# Single replacements in a nanobody against a bacterial ester cyclase

The target is an ester cyclase from bacteria.

Target sequence: MPEANEIVMRRFVEEVINEGHYSALPDLVHPNYVYRSPDQELRGADALKDLFTAYRAGLPDLKTSIDDLVVSGDKVVISITLTGTHEGDLMGIPATGKKLKIHGMVLSRFEEGKIIEEWEILDMLSMFQQLGVVSLPS

Starting nanobody, numbered sequentially from its first residue: QVQLVESGGGLVQAGGSLRLSCAASGFTVRDAHSYWYRQAPGKEREWVAAIAANSDDTEYADSVKGRFTISRDNAKNTVYLQMNSLKPEDTAVYYCYVDPKDTYWGQGTQVTVSA

Structure prediction before any mutation:
């Protein structure tokens, strides 16, 4: 049911992303789960756990808010705002102490009430500008 | 100004029942997904039950299926968790959580189940 998929999507954001409760992953994602972004593809819940563990190491106070959510058939799309303070190594960048606020979009496809694949785009350019490692003409 | 106030916790013997209430203000509970979570001492907070916005669709953690029932009373703007056949393993602080636009948590209500 579309409402059940929305419940699972919001549980995933709160339990896994915001609280780091990776023990919830078998209940929320399909065994054949695939995560995609423009520069990587990860397969299975263990790879996803490693990704978020790495992000949380760089951003210990990582928080993702759902700004809007659209359900259509077996898909859920969320518009998100990710915040955190750069207190550890993040993508090879030593801690800067700067606060980050990054917008992103995630398309999640569901199978049998579990997330089976996701496409994520984060505003990485804005992130690098906020960290002071990229400058662009206005 | 979203506020959530949980109540109905207490001490109960194994096999007993309790009904928890989550009284909401600042939004209409019909319009948001509502969830119960619980946290036992020394453990991670875990999801227990959910009821969908604008429908009667419910979901439960495997550990409580058949024993717990989540419901909503729109006239009282309140979400309930009916807990039957309680076990010592159900001992925890129970939290109401809603997601109308931002995440809101209640302050929790203690449930203690004695052998």
């Amino acid at each position: 049911m579309p409402e059940a998929n929305e419940i699972v999507m919001r549980r995933f954001v709160e339990e896994v992303i915001n609280e780091g409760h990776y023990s919830a992953l078998p209940d929320l994602v399909h065994p054949n789960y695939v995560y995609r972004s423009p520069d990587q593809e990860l397969r299975g819940a263990d790879a996803l756990k490693d990704l978020f563990t790495a992000y949380r190491a760089g951003l210990p106070d990582l928080k993702t808010s759902i700004d809007d959510l659209v359900v259509s058939g077996d898909k859920v799309v969320i518009s998100i705002t990710l915040t955190g303070t750069h207190e550890g190594d993040l993508m090879g960048i030593p801690a800067t102490g700067k606060k980050l606020k990054i917008h992103g979009m995630v398309l999640s496809r569901f199978e049998e009430g579990k997330i089976i694949e996701e496409w994520e785009i984060l505003d990485m350019l804005s992130m690098f500008q906020q960290l002071g490692v990229v400058s662009l003409p206005s | 100004q979203v506020q959530l106030v949980e109540s109905g916790g207490g001490l109960v013997q194994a096999g007993g029942s309790l009904r928890l209430s989550c009284a909401a203000s600042g939004f209409t509970v019909r319009d948001a997904h509502s969830y119960w979570y619980r946290q036992a001492p020394g453990k991670e907070r875990e999801w227990v039950a959910a009821i969908a916005a604008n429908s009667d669709d419910t979901e439960y953690a495997d550990s409580v299926k058949g024993r717990f029932t989540i419901s909503r009373d729109n006239a009282k703007n309140t979400v309930y968790l009916q807990m039957n056949s309680l076990k010592p393993e159900d001992t925890a602080v129970y939290y109401c959580y809603v997601d109308p636009k931002d995440t809101y948590w209640g302050q929790g209500t203690q449930v203690t189940v004695s052998a």

Every structure and every binding effect described here is the product of computation; nothing has been measured at the bench.

## Valine in place of Ile51

The first mutant puts valine in place of Ile51, in the nanobody's CDR2. In the baseline, which is the starting design, Ile51 sits at the edge of the contact area and only grazes the target's Ile7.

The replacement is computed to be neutral, so the baseline keeps Ile51. Valine grazes the same target residue just as lightly. Both side chains are greasy and differ little in size, and with so little contact at stake, a small trim probably has little to change.

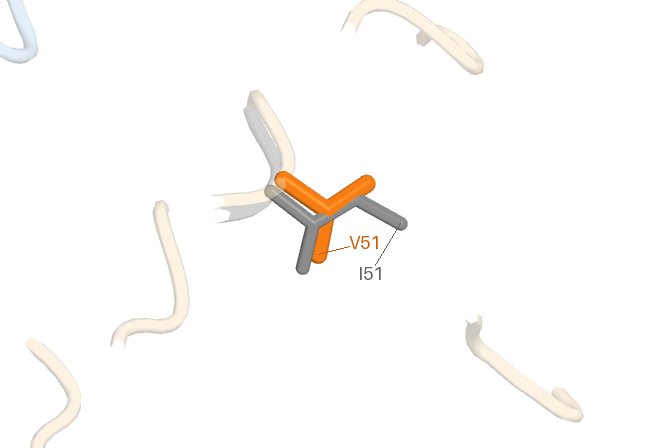
Close-up of valine in place of Ile51, with the old side chain in gray and the new one in orange; no target residue lies close enough to be drawn. These views use one predicted model apiece and draw its polar contacts as dashes; a bond that most other predictions lack is treated as absent in the text.

## Leucine in place of Tyr35

Tyr35 is in CDR1, and its side chain lies against two residues on a target helix, Ile7 and Arg11. This mutant has leucine there instead: still hydrophobic, but without the aromatic ring or the hydroxyl.

Computed binding goes down, by a plain margin, and Tyr35 stays. The model does not settle on a trustworthy placement for the leucine, so its contacts cannot be read. A likely reason is reach: leucine is shorter than tyrosine and may not cover both Ile7 and Arg11.

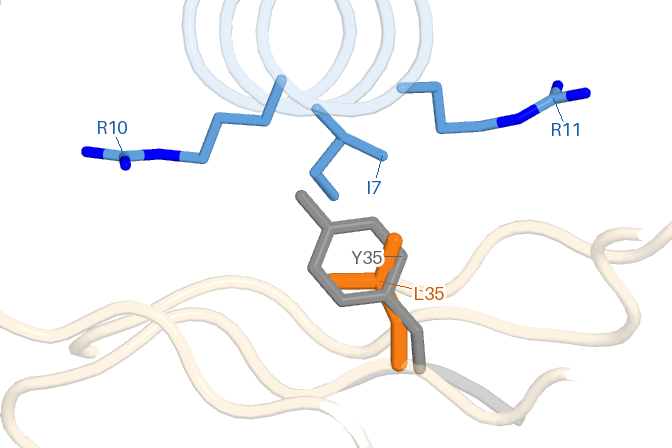
Close-up of leucine in place of Tyr35, near the target's Ile7, Arg10 and Arg11.

## Phenylalanine in place of His33

His33, also in CDR1, does two things in the baseline. It hydrogen-bonds to the target's Glu6, and it rests against both Glu6 and Ile7. Phenylalanine keeps an aromatic ring at this position but cannot make a side-chain hydrogen bond.

The mutant comes out about level with the baseline, which keeps His33. The phenylalanine still lies against the target's Glu6 and Ile7, and it also reaches Arg10. The added aromatic contact perhaps makes up for the lost hydrogen bond.

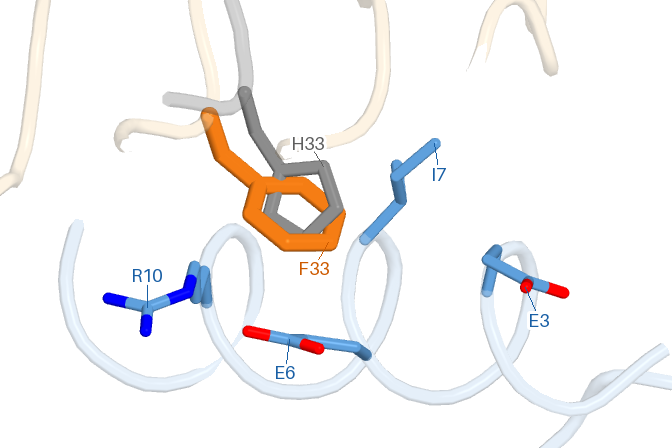
Close-up of phenylalanine in place of His33, near the target's Glu3, Glu6, Ile7 and Arg10.

## Asparagine in place of Tyr97

Tyr97 belongs to CDR3, and its side chain lies against the target's Glu14. The replacement is asparagine, which is polar and much smaller, with no ring.

This replacement is predicted to impair binding severely, and Tyr97 remains in the baseline. The asparagine has no pose that can be relied on, so there is no new contact to describe. The loss of a broad aromatic surface beside Glu14 is the most likely cause.

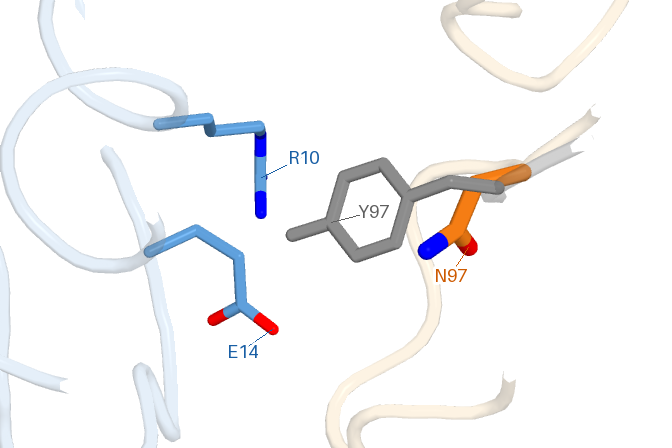
Close-up of asparagine in place of Tyr97, near the target's Arg10 and Glu14.

## Tyrosine in place of Lys101

Further along CDR3, Lys101 has only a light touch on the target's Ile66. The next target residue along the chain, Asp67, is acidic. The mutant replaces the positively charged lysine with tyrosine, which is bulky, aromatic and uncharged.

Computed binding goes down by a large margin, so Lys101 is kept. Where the tyrosine ends up is unclear in the model. The light contact in the baseline would not suggest so large a loss, but giving up a positive charge close to Asp67 may be part of it.

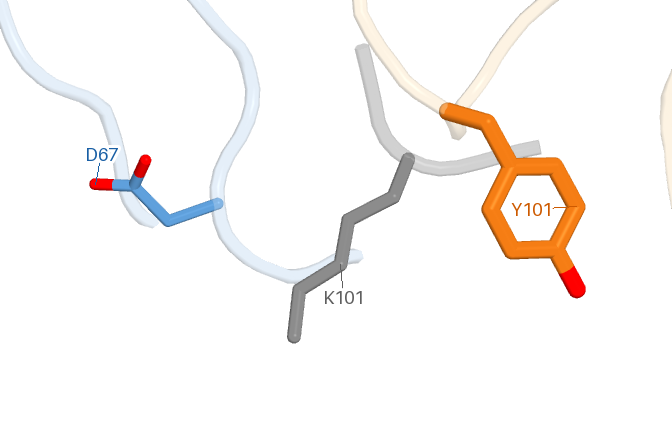
Close-up of tyrosine in place of Lys101, near the target's Asp67.

## Serine in place of Thr103

Thr103 is near the end of CDR3 and just grazes the target's Glu14. Serine keeps the hydroxyl and drops one methyl group, which makes this one of the mildest replacements possible.

The mutant is computed to be favorable, by a plain margin, and the baseline now carries Ser103. The contact itself looks unchanged, since serine grazes Glu14 just as threonine did. The listed contacts therefore do not explain the gain; the smaller side chain may simply fit more easily in a tight spot.

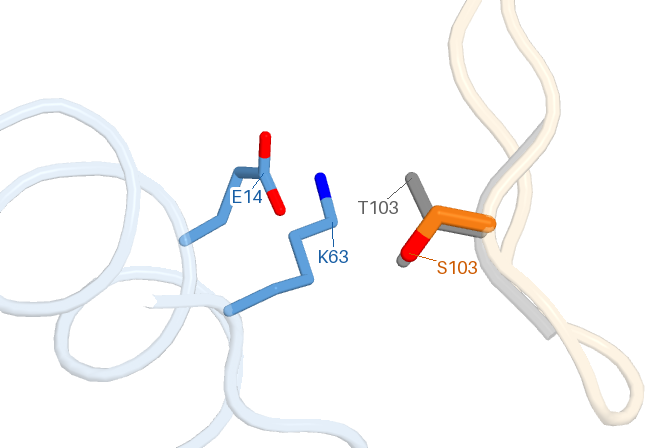
Close-up of serine in place of Thr103, near the target's Glu14 and Lys63.

## Tyrosine in place of Ser103

The same position is tried again, this time with a much larger side chain. Ser103 touches the target's Glu14 only lightly, and tyrosine would keep a hydroxyl while adding a full aromatic ring.

The replacement is predicted to impair binding, and Ser103 stays. No dependable position emerges for the tyrosine. Set beside the threonine-to-serine result, this fits the idea that bulk is unwelcome here, though without a clear pose that remains an inference.

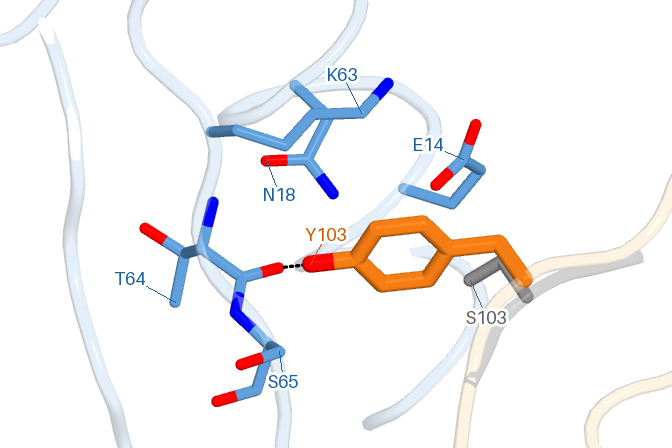
Close-up of tyrosine in place of Ser103, near the target's Glu14, Asn18, Lys63, Thr64 and Ser65.

## Methionine in place of Tyr35

In the current baseline, Tyr35 lies against the target's Arg10 and Arg11. Methionine, like leucine, has neither ring nor hydroxyl, but its side chain is longer and more flexible.

This mutant is computed to be on a par with the baseline, which keeps Tyr35. The methionine rests against the target's Ile7 and Arg11, and the nanobody's Asp99 gains a hydrogen bond from its own backbone to the target's Arg10. Length offers one reading of why methionine holds level where leucine did not: it can still span Ile7 and Arg11.

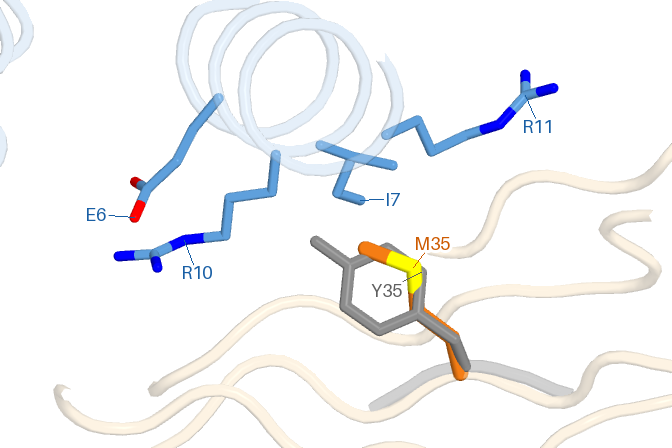
Close-up of methionine in place of Tyr35, near the target's Glu6, Ile7, Arg10 and Arg11.

## Valine in place of Tyr97

Tyr97 still lies against the target's Glu14. Where asparagine tested a small polar side chain, valine tests a small hydrophobic one.

Computed binding goes down steeply, and the baseline retains Tyr97. The valine cannot be placed with any assurance. Asparagine and valine differ in polarity but share a small size and the lack of a ring, so the aromatic surface again looks like what is missed.

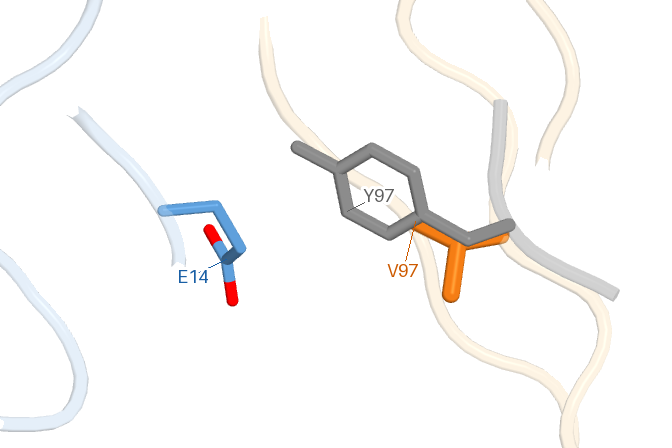
Close-up of valine in place of Tyr97, near the target's Glu14.

## Histidine in place of Asp57

Asp57, in CDR2, sits close to the target's Glu3. Both are negatively charged, so they should repel each other. Histidine removes the negative charge and brings a flat aromatic ring.

The replacement is predicted to improve binding by a large margin, and His57 joins Ser103 in the baseline. Instead of facing Glu3 with a matching charge, the new side chain lies against the target's Met1, Glu3 and Ala4. Relief from the repulsion, together with this new contact surface, is the probable reason; this mutant alone cannot separate the two.

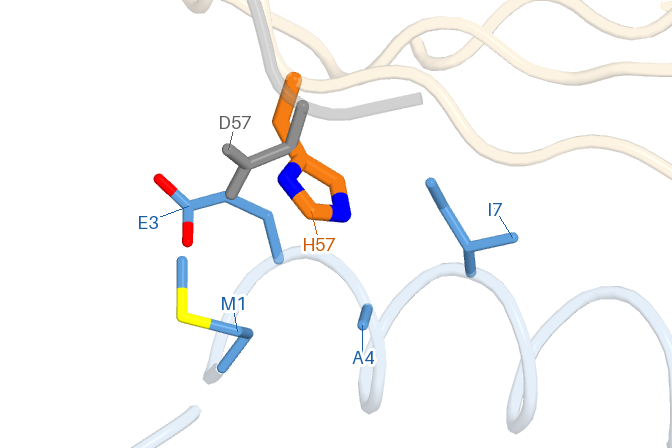
Close-up of histidine in place of Asp57, near the target's Met1, Glu3, Ala4 and Ile7.

## Valine in place of Tyr97, with His57 present

This is an earlier replacement repeated in the new baseline. Here Tyr97 both lies against the target's Glu14 and hydrogen-bonds to it.

The mutant is computed to be unfavorable, this time plainly rather than severely, and Tyr97 stays. The valine keeps no lasting contact with the target. It cannot form a side-chain hydrogen bond and offers far less surface than tyrosine, which fits the loss.

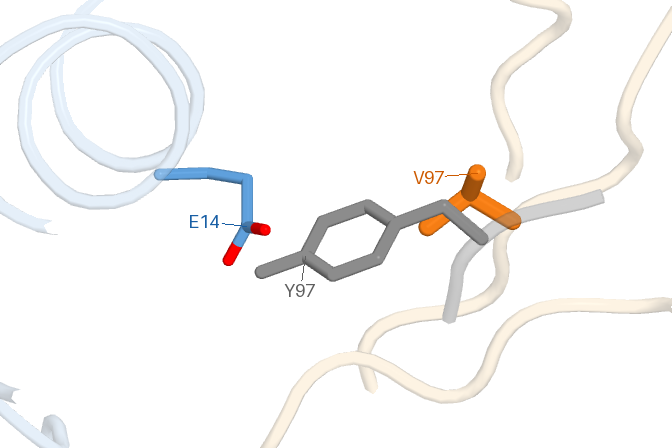
Close-up of valine in place of Tyr97 in the baseline with His57, near the target's Glu14.

## Valine in place of Ala52

Ala52 is a small CDR2 residue lying against the target's Glu3. Valine is also hydrophobic but bulkier, so it could fill more space.

Computed binding goes down, and the baseline keeps Ala52. Yet the valine touches more of the target, reaching Ile7 as well as Glu3, and the nanobody's Tyr35 gains contact with Ile7 too. On the other side of the ledger, His57 loses its contact with the target's Ala4. The extra bulk perhaps crowds this closely packed patch, so that added contact does not amount to a better predicted fit.

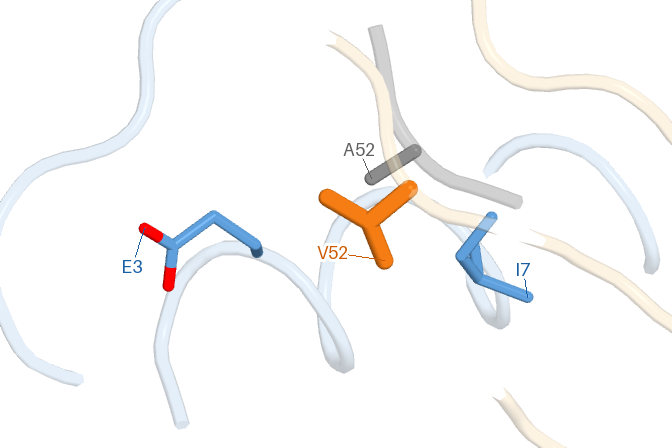
Close-up of valine in place of Ala52, near the target's Glu3 and Ile7.

## Alanine in place of Ser55

Ser55, also in CDR2, has a slight contact with the target's Glu3. Alanine is similar in size but lacks the hydroxyl.

There is no real difference in computed binding, and Ser55 remains. Alanine makes the same slight contact with Glu3, while the nanobody's His33 now rests against the target's Ile7. The serine hydroxyl was making no listed hydrogen bond to the target, so its loss plausibly costs little.

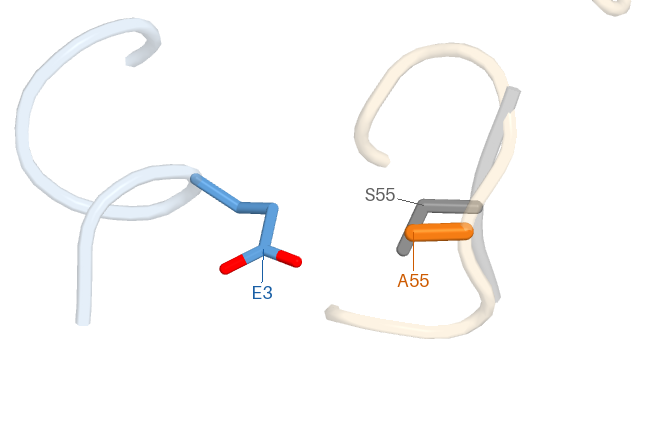
Close-up of alanine in place of Ser55, near the target's Glu3.

## Aspartate in place of Lys101

Lys101 lightly touches the target's Ser65 and Ile66 in this baseline. Aspartate is shorter and reverses the charge from positive to negative.

This replacement is predicted to impair binding heavily, so Lys101 is retained. The aspartate has the same light contacts with Ser65 and Ile66, so contact alone does not account for the drop. Charge might: a negative side chain so near the target's Asp67 should be repelled, where a lysine would be attracted.

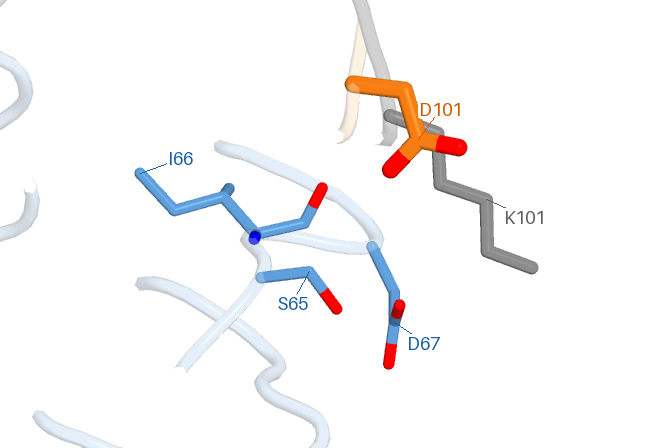
Close-up of aspartate in place of Lys101, near the target's Ser65, Ile66 and Asp67.

## Isoleucine in place of Pro100

Pro100 sits in the middle of CDR3 and has no lasting contact with the target. Isoleucine is hydrophobic too, but it lacks the ring that stiffens proline's backbone.

The mutant is computed to be favorable, by a plain margin, and the baseline now holds Ile100, His57 and Ser103. Isoleucine makes no steady contact of its own. The changes appear around it: the side chain of Tyr35 hydrogen-bonds to the backbone of the target's Ile7, that of Lys101 to the backbone of Asp67, and Asp102 forms a salt bridge with Lys63. The effect therefore looks indirect, perhaps because the loop is freer to settle once proline is gone.

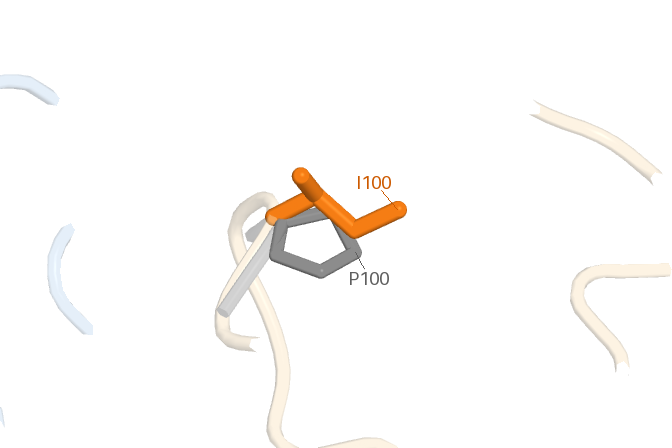
Close-up of isoleucine in place of Pro100; no target residue lies close enough to be drawn.

## Tyrosine in place of Lys101, with Ile100 present

With Ile100 in place, Lys101 has a more definite role, its side chain hydrogen-bonding to the backbone of the target's Asp67. Tyrosine is tried here once more.

Computed binding goes down, plainly, and Lys101 stays. The tyrosine lies against Asp67, and the nanobody's Asp99 gains a hydrogen bond from its backbone to the target's Arg10. These contacts evidently do not compensate in the prediction. Loss of the positive charge beside an acidic residue fits all three replacements tried at this position.

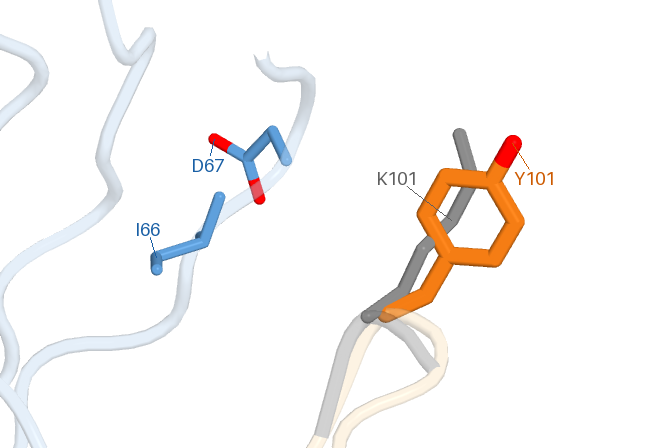
Close-up of tyrosine in place of Lys101 in the baseline with Ile100, near the target's Ile66 and Asp67.

## The best design

The best design overall is the last baseline, which differs from the start by His57, Ile100 and Ser103. Its binding is predicted to be far better than that of the starting nanobody, and its modelled interface is a confident one.

Final nanobody sequence: QVQLVESGGGLVQAGGSLRLSCAASGFTVRDAHSYWYRQAPGKEREWVAAIAANSDHTEYADSVKGRFTISRDNAKNTVYLQMNSLKPEDTAVYYCYVDIKDSYWGQGTQVTVSA

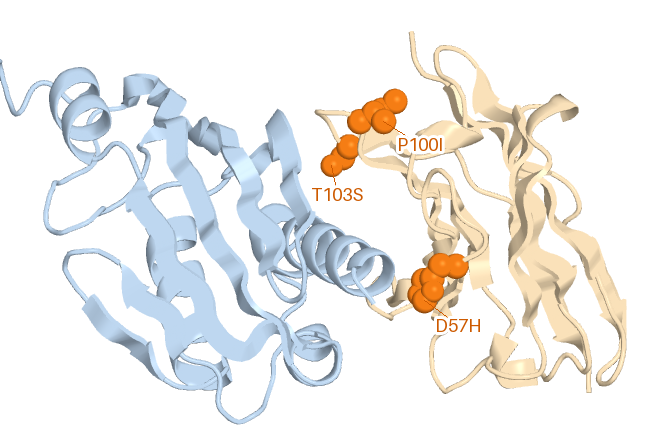
The whole final complex, with the target in pale blue, the nanobody in pale orange, and the side chains that differ from the start shown as orange spheres.

## What this target wants from a binder

The predictions favor a nanobody that matches the charges along the target's first helices and keeps its bulk in the right places. The clearest lesson is at position 57, beside the target's Glu3: avoid a negative charge there, and use a side chain such as histidine that can also lie against Met1 and Ala4.

Position 97 calls for a tyrosine-like aromatic surface against Glu14, since small side chains, polar or greasy, are predicted to lose binding. Position 101 favors lysine near Asp67; neither tyrosine nor aspartate replaces it. Position 35 needs length to cover Ile7 and Arg11, which tyrosine and methionine provide and leucine seems not to.

Small residues are favored at two places. Alanine at 52 does better than valine, and serine at 103 does better than threonine or tyrosine, ending with a hydrogen bond to Glu14 in the final model. At position 100, isoleucine is preferred to proline, apparently through its effect on the rest of the loop. Positions 51 and 55 tolerate mild changes, and 33 accepts either histidine or phenylalanine, so its hydrogen bond to Glu6 does not seem essential.

Other modelled contacts were never tested by replacement, so their importance is only suggested. They include salt bridges from Arg45 to the target's Glu19, Asp99 to Arg10 and Asp102 to Lys63, along with Tyr37 against Glu15, Trp47 against Arg11 and Trp105 against Glu14. They follow the same pattern: positive charge facing the target's acidic residues, negative charge facing its basic ones, and aromatic rings lying over the long charged side chains of its helices.